Minibinder design against a Cytophagales GHMP kinase C-terminal domain-containing protein

Target sequence: MKTFVESEYEIHLDDSSSDFLHFVIKGPRTNFNISMKYWPQLRKLSSKYSSKGVLIHDMISHVEELTVSDYYSLASYVADAFKGIKQVYYREELPRLIKFAETVGLNKGLGSGGVFYTLDRAKAFLSAK

Starting binder sequence: YPTSAGMTPAERRRARAIGLLALDEADEMAERYAEEHGGRPMPRATYIRNVFESYPELRRLLA

The predicted pose of the binder on its target:
Amino acid sequence: MKTFVESEYEIHLDDSSSDFLHFVIKGPRTNFNISMKYWPQLRKLSSKYSSKGVLIHDMISHVEELTVSDYYSLASYVADAFKGIKQVYYREELPRLIKFAETVGLNKGLGSGGVFYTLDRAKAFLSAK
Amino acid sequence: YPTSAGMTPAERRRARAIGLLALDEADEMAERYAEEHGGRPMPRATYIRNVFESYPELRRLLA
């Protein structure tokens, strides 16, 4: 388990699985600016293991008032940054704007990614083939 | 990165509220589309366009 502490969030990385990297993101809150700090950091950390899938477990307590335009922009960045990487996102609470962001990502070529309603389904997807 | 940068807090609250209403309407259109097409889902690009046609602050992202 590796931990990367930043002022507004922490990233915990479990790289023990042969199938995928398991990231847990924790923090009191996020907004567009904070999200645009940790998403590029996640991509950078994952570059060492480009042959593995990536599970992103979002445990940030509160999502500030992000607009549809903010979610479109974040999803577009993530789809481009993780192109060719099997990537899934999981959050215990899944608000409508996060579901919209998945749709944007899939439309922009996040071809093997997804948003799952249970952590077990997200892990099973990454472990398959 | 494209952002909503330059909005006041009040403008951001209004944009979020309008965006949520646009999502409600796009969801209704997607439900109707599936009913009319034997349960086939609405294409993702069409759904996204429907959201943004009701949310004009985002037109630059589609142009």
């Amino acid at each position: 388990m590796k931990t990367f502490v930043e002022s507004e969030y922490e990233i915990h990385l479990d790289d023990s699985s042969s199938d995928f990297l398991h990231f847990v993101i924790k923090g009191p809150r996020t907004n567009f600016n904070i999200s645009m700090k940790y998403w590029p950091q996640l991509r950078k950390l994952s570059s060492k293991y480009s042959s593995k899938g990536v599970l992103i477990h979002d445990m940030i307590s509160h999502v500030e008032e992000l607009t549809v335009s903010d979610y479109y922009s974040l999803a577009s960045y993530v789809a481009d940054a993780f192109k060719g990487i099997k990537q899934v996102y999981y959050r215990e609470e899944l608000p409508r704007l996060i579901k919209f962001a998945e749709t944007v990502g899939l439309n922009k070529g996040l071809g093997s990614g997804g948003v799952f309603y249970t952590l077990d389904r997200a892990k099973a997807f990454l472990s398959a083939k | 990165y494209p952002t909503s940068a330059g909005m006041t807090p009040a403008e951001r609250r209004r944009a979020r509220a309008i965006g949520l209403l646009a999502l409600d309407e796009a969801d209704e259109m997607a439900e109707r589309y599936a009913e009319e097409h034997g349960g086939r889902p609405m294409p993702r690009a069409t759904y996204i366009r429907n959201v943004f046609e009701s949310y004009p602050e985002l037109r630059r992202l589609l142009a």

Nothing was measured in the laboratory, and all structures and effects on binding described here were predicted by a model.

The first trial was E35R, and due to this replacement the predicted interaction was severely undermined. Glu35, in the binder's first helix, had no lasting contact with the target, and the variant could not be placed on the target with confidence. Reversing the charge may have disturbed the binder itself, but the contacts offered no explanation. The starting design remained the parent, meaning the best design so far and the basis for the next trial.

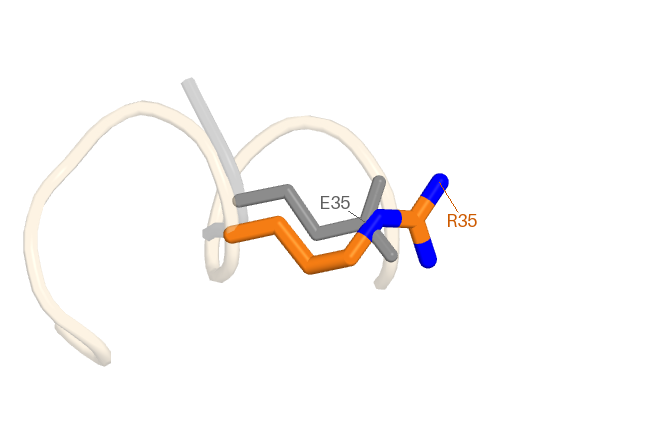
E35R, with no target residue near enough to draw; close-ups show the old side chain in gray, the new one in orange and target residues in blue. Only one of the repeated predictions is pictured each time, with dashes for its possible hydrogen bonds; the discussion ignores those that don't recur across predictions.

The second trial, L23F, registered as a large regression from the parent in modelled binding. Leu23, in the first helix, had rested against the target's Arg96, Leu97 and Phe100, and its backbone had formed a hydrogen bond with Arg96. With phenylalanine there was no reliable binding mode to inspect. A rigid aromatic ring is bulkier than leucine and may have fitted this site poorly, although both are hydrophobic. The replacement was dropped.

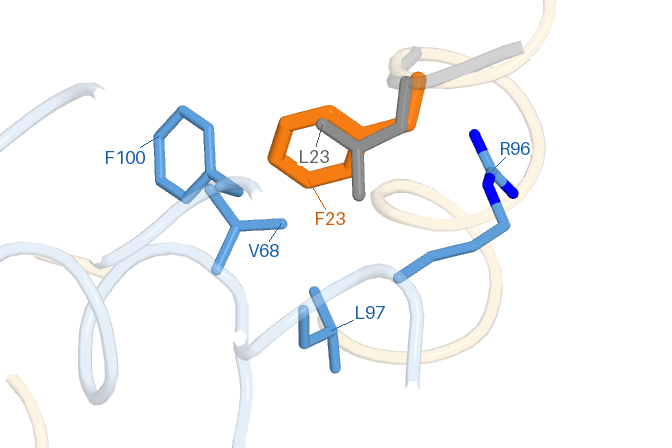
L23F beside the target's Val68, Arg96, Leu97 and Phe100.

Predicted binding after Y47V was much weaker. Tyr47, in the binder's second helix, had only grazed the target's Phe100 and Thr103, yet the valine variant had no dependable placement. Valine is shorter and less suited to a helix, so the replacement may have removed support for the binding surface. Tyrosine was kept.

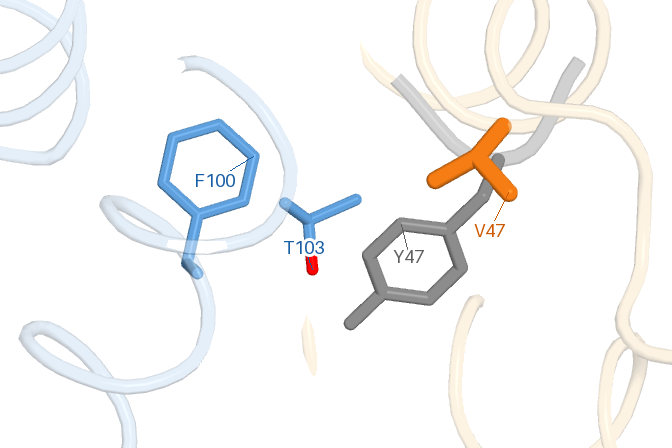
Y47V near the target's Phe100 and Thr103.

D24E was a gain for predicted binding. Asp24, in the first helix, had formed a salt bridge with the target's Arg96, whereas the longer Glu24 held no consistent contact. Elsewhere, the binder's Arg12 settled against the target's Glu65, and its Arg16 moved from Glu65 to Glu64. The binder's Ala15 eased away from the target's Thr67, and Leu23 lost its backbone hydrogen bond to Arg96. The salt bridge from position 24 was evidently dispensable, perhaps because the binder's Asp27 also paired with Arg96. The benefit may have come from the adjusted contacts or from glutamate's greater preference for helices. This variant became the parent.

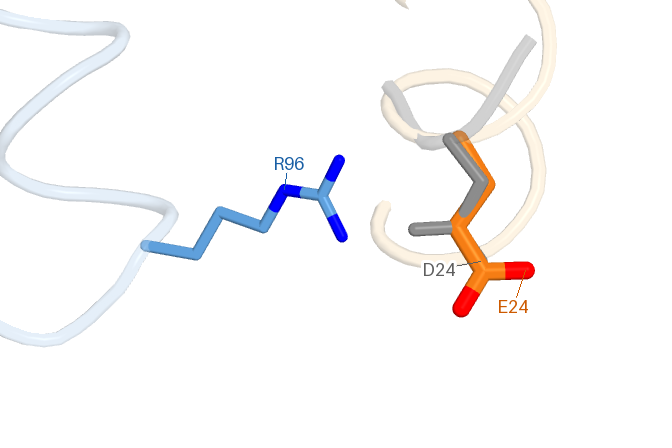
D24E next to the target's Arg96.

With R44F, the binder was expected to hold the target about as tightly as the parent did. Arg44, in the second helix, had lain against the target's Thr103, Leu106 and Asn107, and Phe44 lay against Thr103, Val104 and Asn107. The binder's Ile48 lost its contacts with those same three residues, while its Arg16 gained a hydrogen bond to the backbone of the target's Val63. The ring appeared to take over surface that Ile48 had already covered, which could explain the even result. It was not adopted at this point.

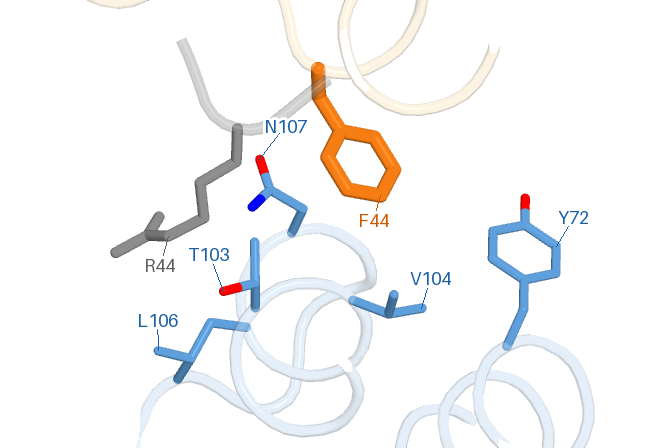
R44F among the target's Tyr72, Thr103, Val104, Leu106 and Asn107.

Y55I, when placed in the parent, seemed highly unfavorable to computed binding. Neither tyrosine nor isoleucine at this second-helix position made a persistent contact with the target. The losses came in the first helix, where Arg12 left the target's Glu65, and Arg16 left Glu64 and Leu97. Tyr55 may have helped hold the binder in its binding shape, so that replacing it was felt at a distance. The parent was retained.

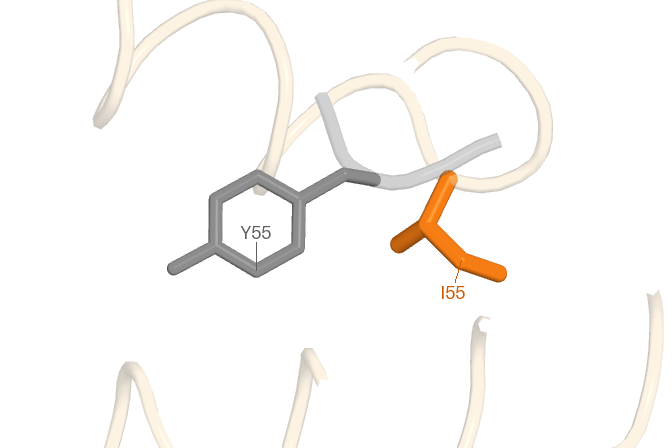
Y55I, with no target residue within drawing range.

Due to I48V, the modelled interaction was greatly weakened. Ile48, in the second helix, had been nestled among the target's Tyr72, Phe100, Thr103, Val104 and Asn107, and the variant's position on the target was uncertain. Valine is just one carbon smaller, which suggested that this largely hydrophobic patch needed to be filled closely. Isoleucine stayed.

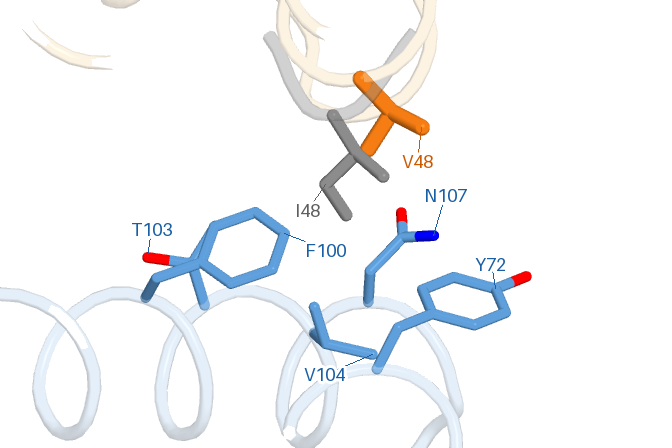
I48V with the target's Tyr72, Phe100, Thr103, Val104 and Asn107.

The next trial, A15E, marked a steep decline from the parent in predicted binding. Ala15, in the first helix, had only brushed the target's Thr67. Glu15 pressed against the target's Val68 and formed hydrogen bonds with Ser69, including its backbone, but the binder shifted on the target. The binder's Arg12 moved from Glu65 to Thr67, Arg16 moved from Glu64 to Glu65, and Pro2 gained a backbone hydrogen bond to Ser73. The salt bridge between the binder's Asp27 and the target's Arg96 broke. The larger, charged side chain probably had too little room, and its new bonds did not make up for the displacement. It was discarded.

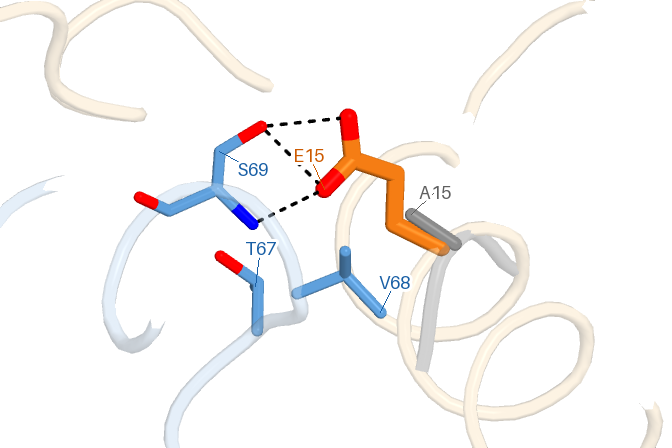
A15E beside the target's Thr67, Val68 and Ser69.

Binding after Y1S was computed to be weaker. At the tip of the binder's N-terminal loop, Tyr1 had lightly touched the target's Ser69, and Ser1 just reached Ser73. As with Y55I, the binder's Arg12 lost Glu65 and its Arg16 lost Glu64 and Leu97, though here Arg13 and Arg16 came to rest on Glu65. Removing the ring may have altered how the loop and the following helix were seated. Tyr1 was kept.

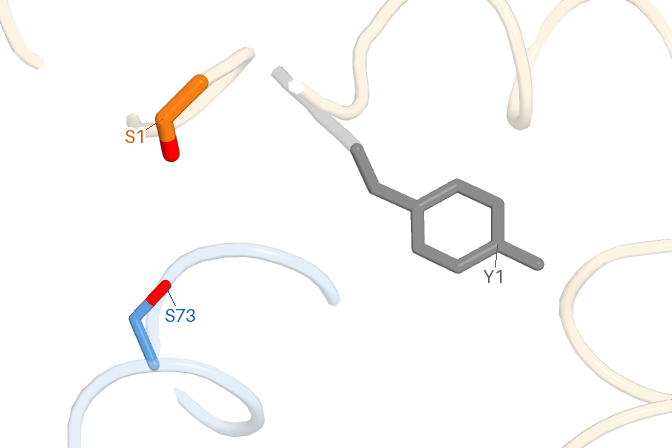
Y1S near the target's Ser73.

T3F was a heavy loss for predicted binding. Thr3, in the same loop, had leaned on the target's Phe32, and the model could not settle on a position for the variant. Two aromatic rings can pair well, but the space used by a small threonine was probably too tight for phenylalanine. The parent was unchanged.

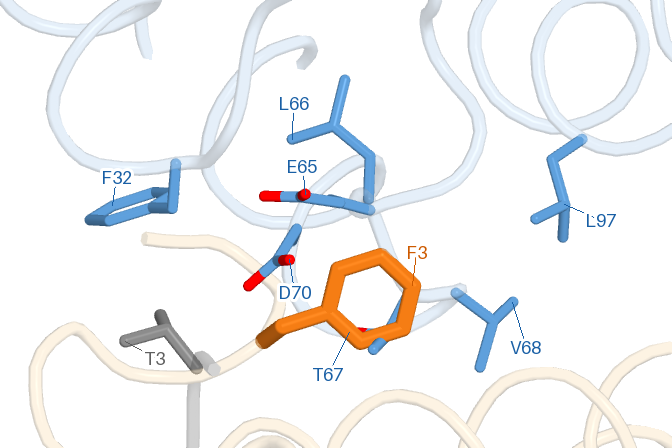
T3F with the target's Phe32, residues Glu65 to Val68, Asp70 and Leu97.

With F52Q, the binder was expected to hold the target far more loosely. Phe52, in the second helix, had covered the target's Val68, Ser69, Tyr72 and Phe100. No trustworthy arrangement of the complex emerged with glutamine, whose flexible, polar side chain was likely a poor substitute for a ring on this mostly nonpolar surface. The replacement was set aside.

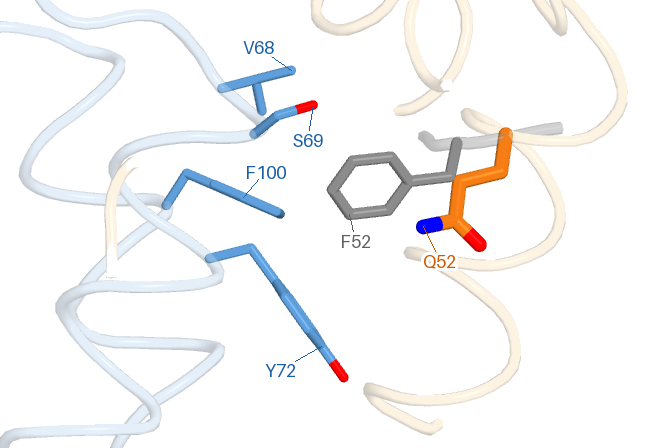
F52Q facing the target's Val68, Ser69, Tyr72 and Phe100.

P56R, once introduced into the parent, appeared favorable to modelled binding. Neither residue at this second-helix position kept up a contact with the target, so the contacts did not explain the gain. Arginine may have helped by relaxing proline's constraint on the backbone or by adding positive charge. The design carrying D24E/P56R became the parent.

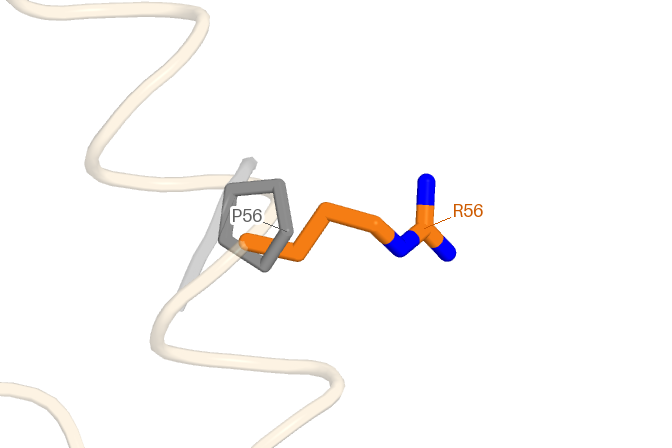
P56R, with no target residue close enough to show.

Due to F52T, the predicted interaction was badly undermined. Phe52 had again been spread over the target's Val68, Ser69, Tyr72 and Phe100, and the short Thr52 engaged none of them consistently. Taken with F52Q, this pointed to a need for a large hydrophobic side chain here. Phenylalanine stayed.

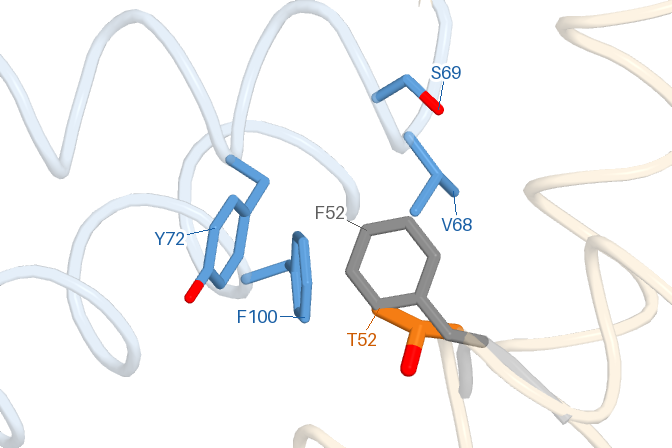
F52T facing the target's Val68, Ser69, Tyr72 and Phe100.

D27E came out as a large regression from the parent in computed binding. Asp27, in the first helix, had made a salt bridge with the target's Arg96, and Glu27 made no lasting contact. The binder's Arg16 also lost its packing and hydrogen bond with the target's Glu64, while Tyr47 gained contact with Thr103. The charge was unchanged, so the extra length probably spoiled the pairing. The same exchange had helped at position 24, but Asp27 may since have become the main partner for Arg96. Aspartate was retained.

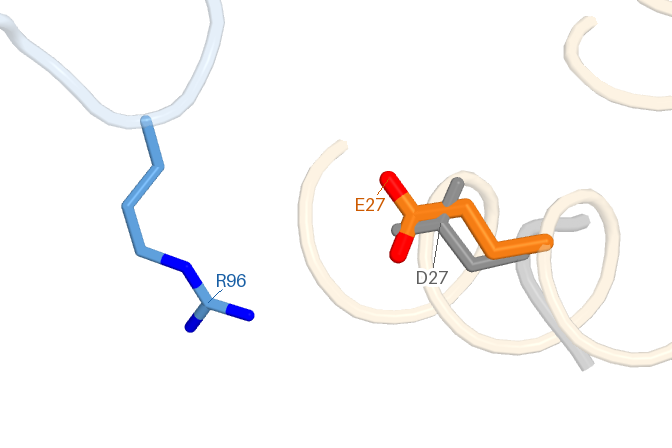
D27E next to the target's Arg96.

When L23F was tried on this newer parent, predicted binding was weaker. Leu23 had contacted the target's Val68, Arg96, Leu97 and Phe100. Phe23 kept Leu97 and Phe100 and reached Lys99, but gave up Val68 and Arg96. The setback was milder than in the second trial, though both results suggested that leucine's shape fitted better than a ring. Leu23 was kept.

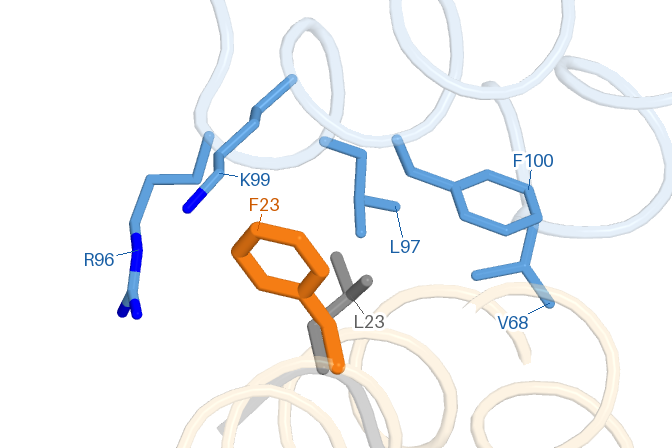
L23F among the target's Val68, Arg96, Leu97, Lys99 and Phe100.

R44F, also repeated on the newer parent, was a gain for predicted binding. As before, the side chain traded the target's Leu106 for Val104 while keeping Thr103 and Asn107, and the binder's Ile48 gave up Thr103 and Val104. The binder's Arg16 exchanged its hydrogen bond to the backbone of the target's Glu64 for bonds to the backbones of Val63 and Leu66. A nonpolar ring plausibly suited Val104, but it had done the same in the earlier, neutral trial. The two parents differed only by P56R, so the benefit may have depended on that background or on the additional Arg16 bond. The replacement was carried forward.

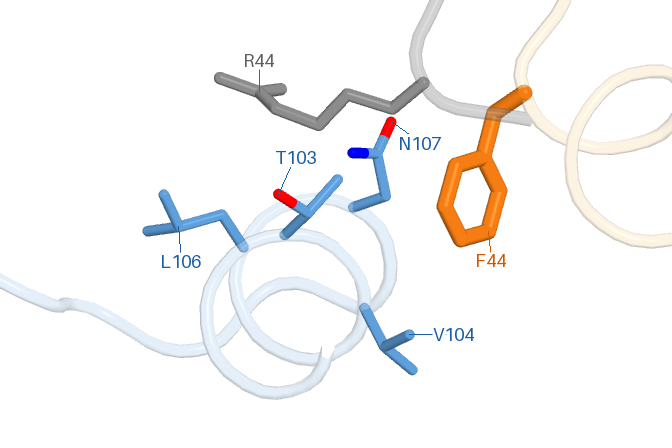
R44F beside the target's Thr103, Val104, Leu106 and Asn107.

With E36R, the binder was expected to hold the target much as the parent did. Neither Glu36 nor Arg36, in the first helix, had a sustained contact with the target. Since the same reversal next door had been damaging, overall charge alone did not seem to decide the outcome. The parent stood.

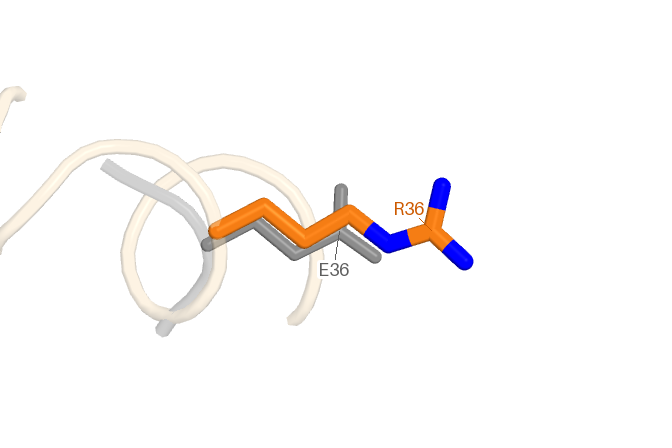
E36R, with no target residue near enough to be drawn.

The best design carried D24E/R44F/P56R. It was predicted to bind far better than the starting design, with a confidently modelled interface.

Final binder sequence: YPTSAGMTPAERRRARAIGLLALEEADEMAERYAEEHGGRPMPFATYIRNVFESYRELRRLLA

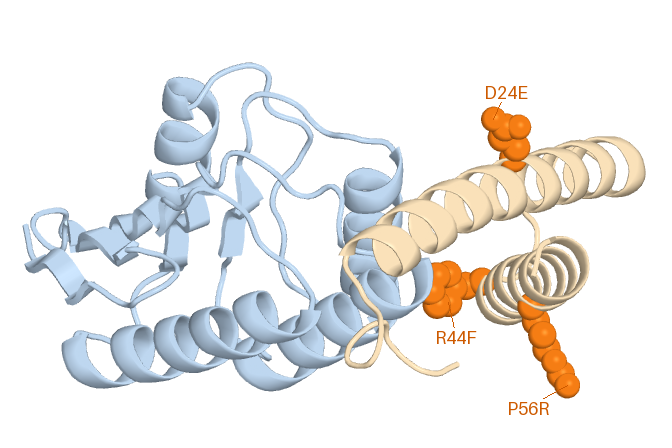
The final complex, with the target in pale blue, the binder in pale orange and the side chains that differ from the start as orange spheres.

Overall, the predictions favored close hydrophobic coverage of the target's Val68, Tyr72, Leu97 and Phe100, supplied by the binder's Leu23, Tyr47, Ile48, Val51, Phe52 and Tyr55. Phe44 extended that coverage to the target's Val104, though it helped only in the later parent. Among polar contacts, they favored a short acidic side chain at binder position 27 for the target's Arg96, which also took a hydrogen bond from Tyr47. The binder's Arg12 and Arg16 engaged the target's acidic loop from Val63 to Leu66, and its Ser4 bonded to the target's Asp70. Glu24 and Arg56 were preferred despite making no steady contact.

The predictions argued against enlarging the binder's Thr3, Ala15 or Leu23, lengthening Asp27, and putting smaller side chains in place of Tyr47, Ile48 or Phe52. They also disfavored the replacements tried at Tyr1, Glu35 and Tyr55, so a residue with little direct contact could not be assumed free to change.